# Substitutions in a nanobody designed against a YcgL domain-containing protein

The target is a YcgL domain-containing protein from Gammaproteobacteria.

Target sequence: MNCYVYKGAKKDDYYLFLPDEFEESAPPAALPEVILQLLGELSLVVEVELTADRKLPQADVSQVIGDIQSQGFYLQMPKKDMRAEEAQYFN

Starting nanobody, numbered sequentially along the chain: QVQLVESGGGLVQAGDSLRLSCAASGRTFSIKLVAWFRQAPGKEREFVAAIRWISGGTYYADSVRGRFTISKDNAKNTVNLRMNSLKSEDTAIYYCAAFTFNIHSLDGLEELMQYWGQGTQVTVSS

Predicted structure:
Amino acid sequence: MNCYVYKGAKKDDYYLFLPDEFEESAPPAALPEVILQLLGELSLVVEVELTADRKLPQADVSQVIGDIQSQGFYLQMPKKDMRAEEAQYFN
Amino acid sequence: QVQLVESGGGLVQAGDSLRLSCAASGRTFSIKLVAWFRQAPGKEREFVAAIRWISGGTYYADSVRGRFTISKDNAKNTVNLRMNSLKSEDTAIYYCAAFTFNIHSLDGLEELMQYWGQGTQVTVSS
């Protein structure tokens, strides 16, 4: 599966994985508006091929493929809140 | 595609209990998470509690942990917030919110909410 990785102008360290390349002025209809508002203008960073044995630095390939197949995108977010279930009690 | 309607707000005295309900309609099978937020006058909206739609996993802000309980009624597609031992600091408009996509971190949860209810006022007098 080919995958196109985008970043948004508004958020550092957030990345959006899409199944198809698109023109910046016409983002995919499958993206929820809140994702577009969160990220701002999208810029292509890299094209990657996802295979079952591909290793990604900050993502599980099976989750990326599963999300793209089920919802049309995968949103990669920073790992700073990796204790989210426990850390919710300290906010 | 999803509509959320809060109910159950009102005027109560400190120490009382109150139950809020968030009724979901429309494409409810798509919901992944429902959360409650609240906004007091002159303050930023803040997270209160959340529940994962399918698994039922729950999350709470520290200010309400042990006093508030979030739950889901699967038969009615309704998420409830039971608020015990209410304090004047709990006075706010309470909003329920939801999103319908997978995410793998809870960072920035408010910014990711796709659907919002209109809110219900809770006023706690001393």

All structures and changes in binding described here are computed predictions, not laboratory measurements.

1. G57->S, in CDR2, is predicted to be tolerated. Neither glycine nor serine makes a lasting contact with the target, so the added hydroxyl appears to have no partner. The starting design remains the best so far.

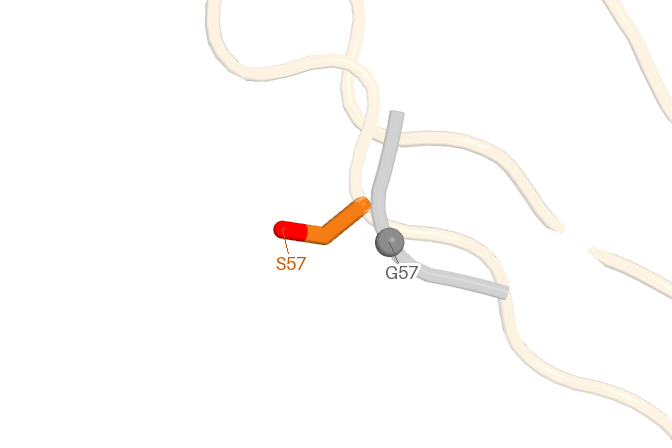
G57->S, with no target residue near enough to draw; close-ups show the old side chain in gray, the new one in orange and target residues in blue. Here and below, any dashes link polar atoms that lie close in one sampled model; the discussion ignores those that don't recur across predictions.

2. H104->N, in CDR3, leaves predicted binding about the same. Histidine lies against target Q63 and Y74 and hydrogen-bonds to D67. In a shifted pose, asparagine instead meets target M77 and hydrogen-bonds to its backbone, while binder N102 settles against target D67. The new contacts may offset the lost ones. The substitution is not kept.

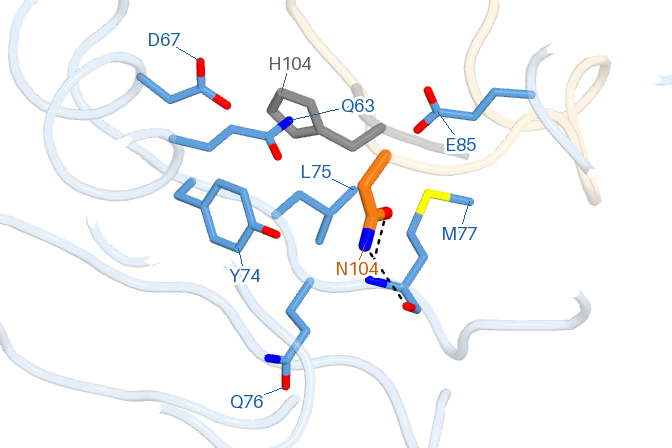
H104->N, with target residues including Q63, D67, Y74 and M77.

3. L112->G, in CDR3, is predicted to be severely damaging. Leucine rests against target M77, whereas the glycine variant cannot be placed reliably on the target. Removing a hydrophobic side chain and freeing the backbone may unsettle the loop, though there are no new contacts to inspect. L112 stays.

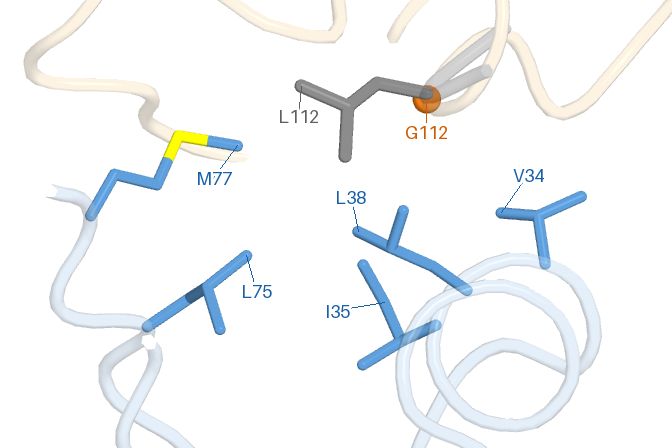
L112->G, with target V34, I35, L38, L75 and M77.

4. E111->D, in CDR3, is predicted to be neutral. Glutamate forms a salt bridge with target K11 and leans on L38. The pose shifts, and the shorter aspartate only grazes target K11, V34 and L38. This suggests that the salt bridge is dispensable here, but the change brings no gain and is set aside.

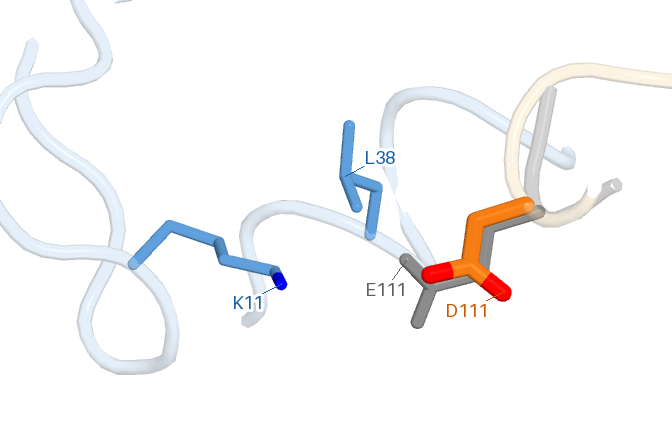
E111->D beside target K11 and L38.

5. G108->V, in CDR3, is predicted to stabilize the complex. Neither residue holds a steady target contact, but the pose changes: binder I103 now meets target L75, and binder L109 meets target Y14 and M77. Valine restricts the backbone more than glycine does, so it may act indirectly by shaping the loop. This becomes the best design so far.

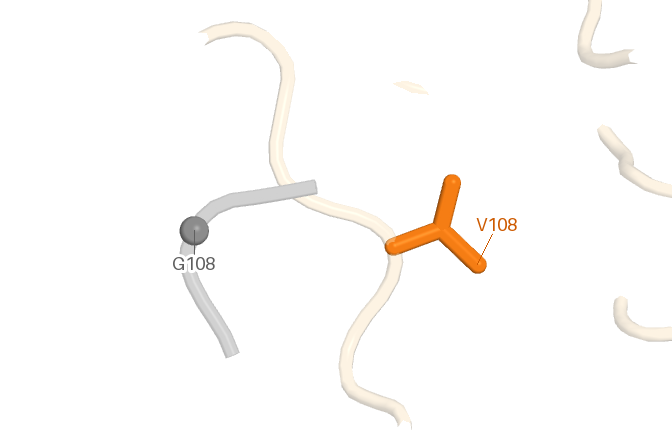
G108->V, with the old binder laid onto the new pose and no target residue near enough to draw.

6. With L112->W, the nanobody is predicted to bind far more weakly. In the best design so far, leucine lightly brushes a hydrophobic patch of target V34, I35, L38, L75 and M77. Tryptophan yields no dependable pose and is discarded. Together with the glycine result, this suggests that the position needs a moderately sized side chain, and that light contact does not make a residue free to change.

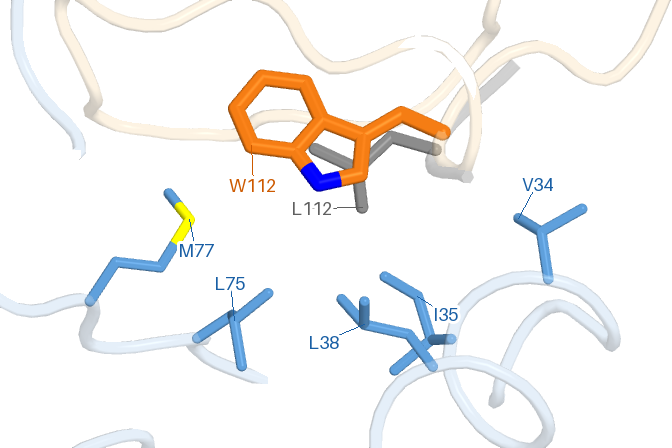
L112->W, with target V34, I35, L38, L75 and M77.

7. I54->S, in CDR2, makes little difference to predicted binding. Neither side chain engages the target consistently, which probably explains why a small polar residue can stand in for a hydrophobic one. I54 is retained.

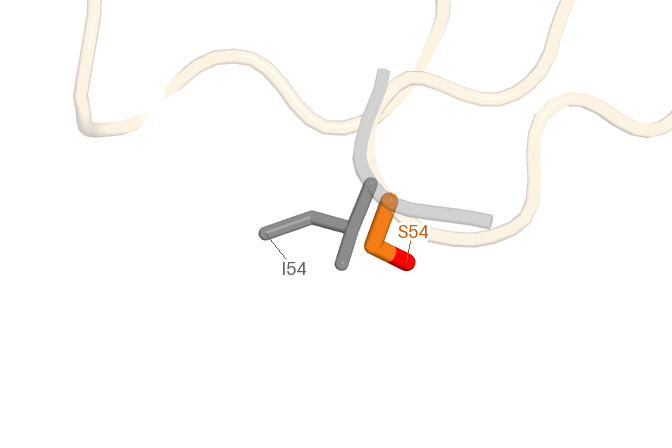
I54->S, with no target residue near enough to draw.

8. Y59->Q, also in CDR2, is predicted to be tolerated. Tyrosine only skims target E85, and glutamine has no lasting contact, so the aromatic ring seems to contribute little in this pose. The best design so far is unchanged.

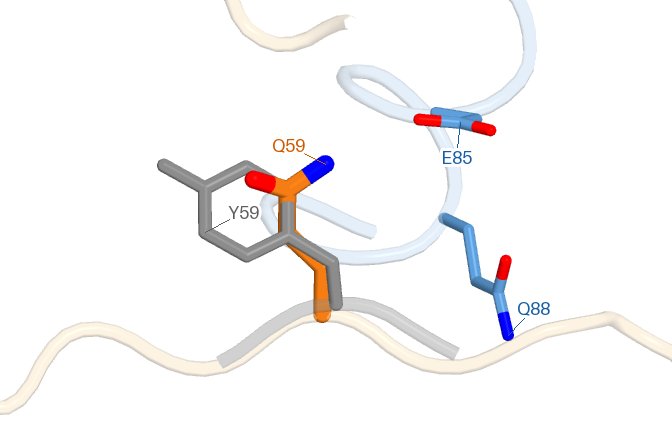
Y59->Q, with target E85 and Q88.

9. D107->E, in CDR3, is predicted to be neutral. Aspartate sits against target D81, bringing like charges close together. The longer glutamate lies against target M82 in a shifted pose. Any relief of repulsion is apparently small or offset elsewhere, and D107 stays.

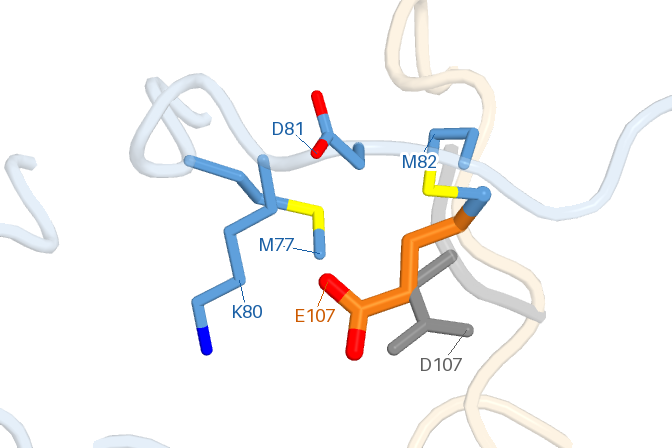
D107->E, with target M77, K80, D81 and M82.

10. Y59->N in CDR2, with F101->S and I103->L in CDR3, is predicted to destabilize the complex. Binder F101 nestles among target P32, V34, I35 and F73, of which serine keeps only F73. Leucine at 103 preserves the contact with target L75. The pose shifts, and position 59 trades its glancing contact with target E85 for target F90, which binder R52, L106 and V108 also reach. Losing phenylalanine's hydrophobic packing is a plausible cause, but this step does not isolate it. None of the substitutions is kept.

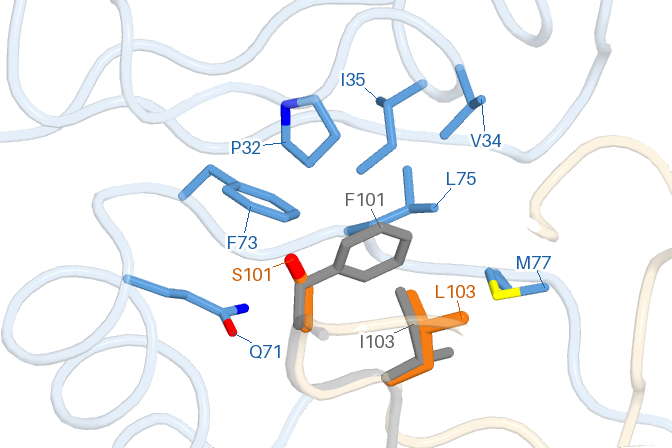
F101->S and I103->L, with target residues including P32, V34, I35, F73 and L75.

11. G57->S and Y59->A, combined with F99->I in CDR3, are predicted to be advantageous. Where glycine had no steady contact and tyrosine skimmed target E85, binder S57 and A59 both lie against target Y89. Position 99 has no lasting contact before or after. In the new pose, binder R52 gains target F90, and binder L106 gains target Y89 and F90. Meanwhile binder I103 leaves target L75, and binder L109 leaves target Y14 and M77. A smaller residue at 59 may make room for the target's tyrosine, but the credit belongs to the set, and G57->S alone was neutral in the starting design. All three join V108 in the best design so far.

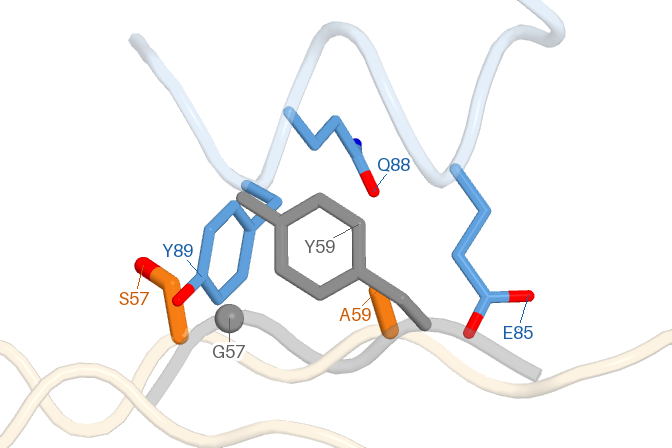
Y59->A and G57->S, with target E85, Q88 and Y89.

12. S105->R, in CDR3, is predicted to weaken binding. Arginine keeps serine's contact with target M77, adds M82 and hydrogen-bonds to the backbone of P78. The pose moves, bringing binder L112 onto target M77, but binder A59 and L106 lose target Y89, and binder D107 loses its hydrogen bond to target Y14. The local gains seem to be outweighed by losses elsewhere, and S105 stays.

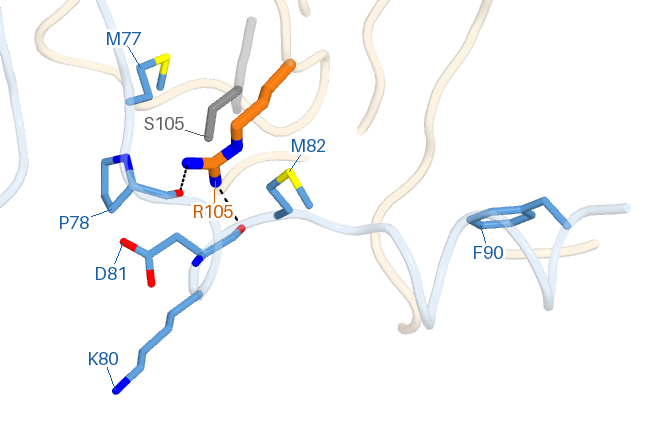
S105->R, with target residues including M77, P78 and M82.

13. L33->I in CDR1, R52->N in CDR2 and H104->P in CDR3 are together predicted to be highly damaging. Position 33 loses target Y89, and position 52 gives up target Y89 and F90 for a faint touch on N91. Proline meets target M77 in place of histidine's contacts with Q63, Y74 and D67. Binder A59 also loses target Y89, and binder D107 its hydrogen bond to target Y14. With separate patches disrupted at once, no single substitution can be blamed. The set is dropped.

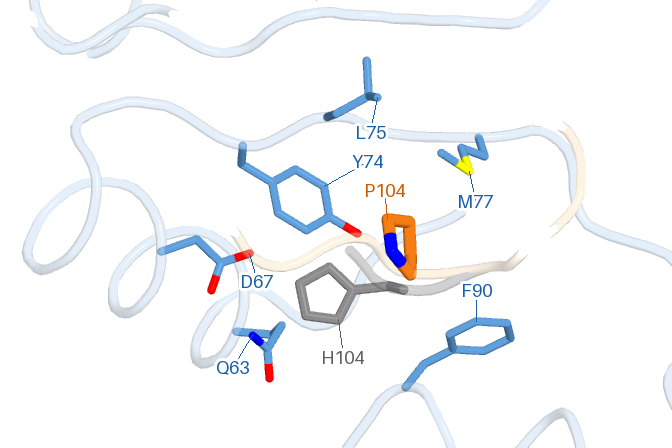
H104->P, with target residues including Q63, D67, Y74 and M77.

14. The I103->N variant is predicted to bind more weakly. Isoleucine rests on target M77 in the best design so far, and asparagine hardly reaches it. A polar amide is probably a poorer partner for methionine's hydrophobic side chain. I103 is kept.

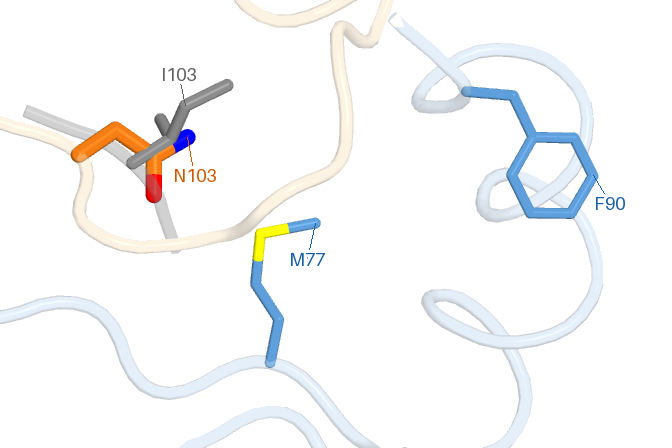
I103->N, with target M77 and F90.

15. S105->V is predicted to be damaging. Both residues contact target M77, but the pose shifts. Binder H104, L109 and L112 gain packing against target D67, Y14 and M77, respectively, while binder R52 loses target F90 and binder A59 and L106 lose target Y89. Valine and arginine differ greatly in chemistry yet both loosen the contacts around that tyrosine, suggesting that serine's small size matters. S105 remains.

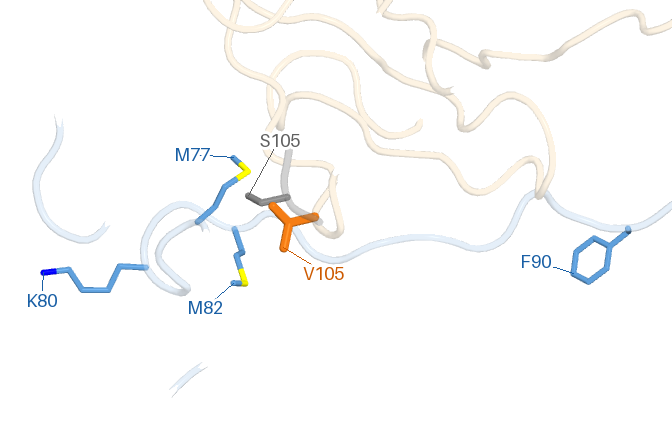
S105->V, with target M77, K80, M82 and F90.

16. S57->I and T58->S in CDR2, with L106->V in CDR3, are predicted to destabilize the complex. Position 57 still meets target Y89, and the light touch of position 58 moves from target Y89 to F90. Leucine at 106 spans target E86, Y89 and F90, whereas valine meets M82 and E86. As the pose shifts, binder A59 also moves from target Y89 to F90. Target Y14 loses binder D107 and V108 but gains L109, and binder H104 adds packing against target D67. Valine may be too short to reach the aromatic rings, although its effect is not isolated. The set is not carried forward.

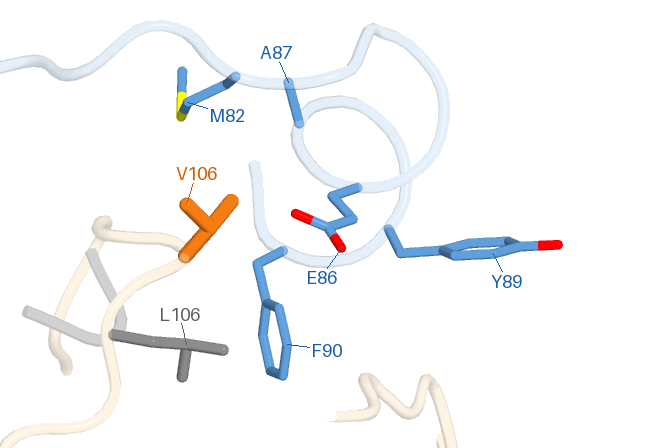
L106->V, with target residues including M82, E86, Y89 and F90.

17. With R52->A, the nanobody is predicted to bind more tightly. Arginine lies against target Y89 and F90, while alanine keeps only Y89. Elsewhere, binder N102 gains packing against target D67. The contacts do not fully explain the gain, but a compact methyl group may sit beside the tyrosine more easily than a long, charged side chain. This is now the best design so far.

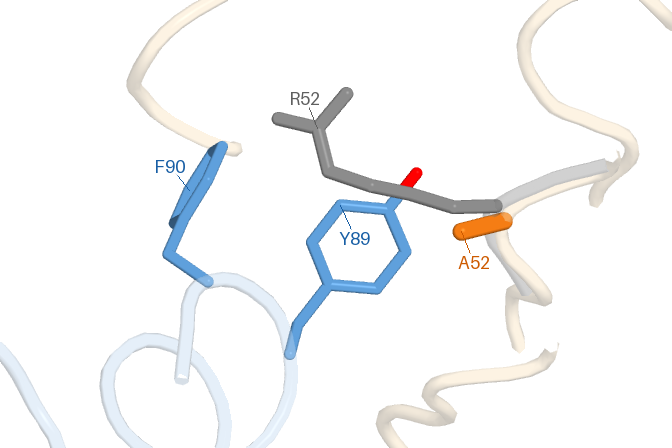
R52->A, with target Y89 and F90.

18. A52->R, S57->G and V108->G, each restoring a starting residue, are predicted to weaken binding greatly. Arginine exchanges alanine's contact with target Y89 for packing against F90 and a hydrogen bond to its backbone. Binder S57 lies on target Y89 and hydrogen-bonds to its backbone, whereas glycine only brushes Y89 and F90. Binder V108, by now against target Y14 and L38, gives way to a glycine that grazes Y14. Binder L33 and A59 slide from target Y89 to F90, and framework R65 switches its salt bridge from target E85 to E86. The reversions are discarded. Their separate effects are unknown, but Y59->A and F99->I appear insufficient by themselves.

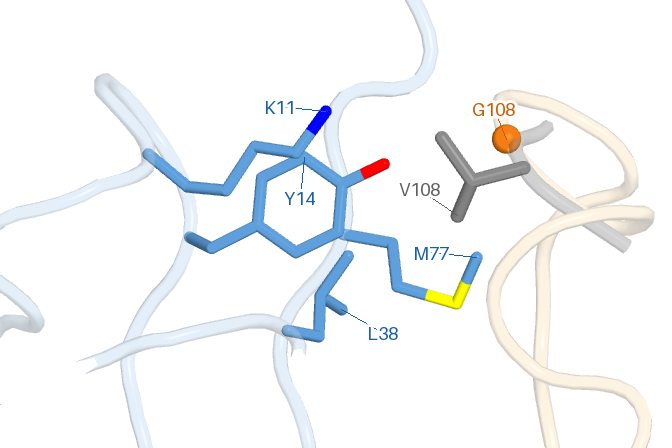
V108->G, with target K11, Y14, L38 and M77.

The best design overall comes from step 17 and carries R52->A, G57->S, Y59->A, F99->I and G108->V. It is predicted to bind far more tightly than the starting nanobody, and its interface is modelled with confidence.

Final sequence: QVQLVESGGGLVQAGDSLRLSCAASGRTFSIKLVAWFRQAPGKEREFVAAIAWISGSTAYADSVRGRFTISKDNAKNTVNLRMNSLKSEDTAIYYCAAITFNIHSLDVLEELMQYWGQGTQVTVSS

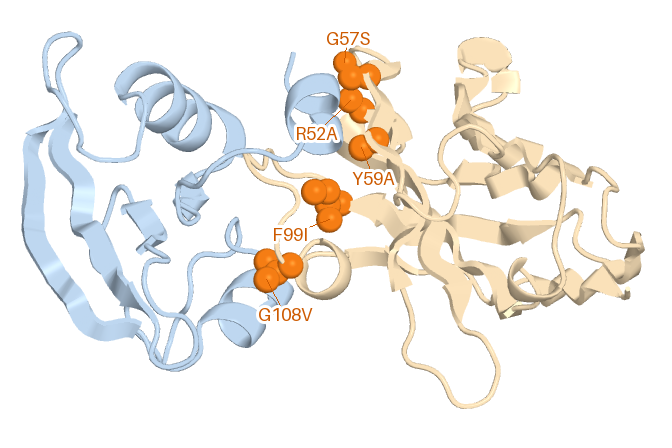
The whole final complex, with the target in pale blue, the binder in pale orange and the side chains that differ from the start as orange spheres.

Against this target, the predictions favor a compact cradle for target Y89. Small residues at binder positions 52, 57 and 59 form it together with L33 and L106, and S57 adds a hydrogen bond to the target backbone. Leucine at 106 also reaches target E86 and F90. Nearby, framework D62 and R65 form salt bridges with target R83 and E85, although their importance is untested.

In CDR3, the predictions favor hydrophobic side chains: F101 against target P32, V34, I35 and F73, V108 against target Y14 and L38, isoleucine at 103 and leucine at 112. Position 105 does best as a small serine beside target M77 and E86. Binder N102 and H104 hydrogen-bond to target D67, and binder E111 pairs with target K11, though conservative changes at 104, 107 and 111 are tolerated where tried.

The predictions argue against glycine or tryptophan at binder position 112, asparagine at 103, and arginine or valine at 105. Less certainly, because they appear only in combinations, they also disfavor shrinking F101 or L106 and placing proline at 104. Once the cradle has formed, new contacts that come at the expense of target Y89 are consistently predicted to be a poor trade.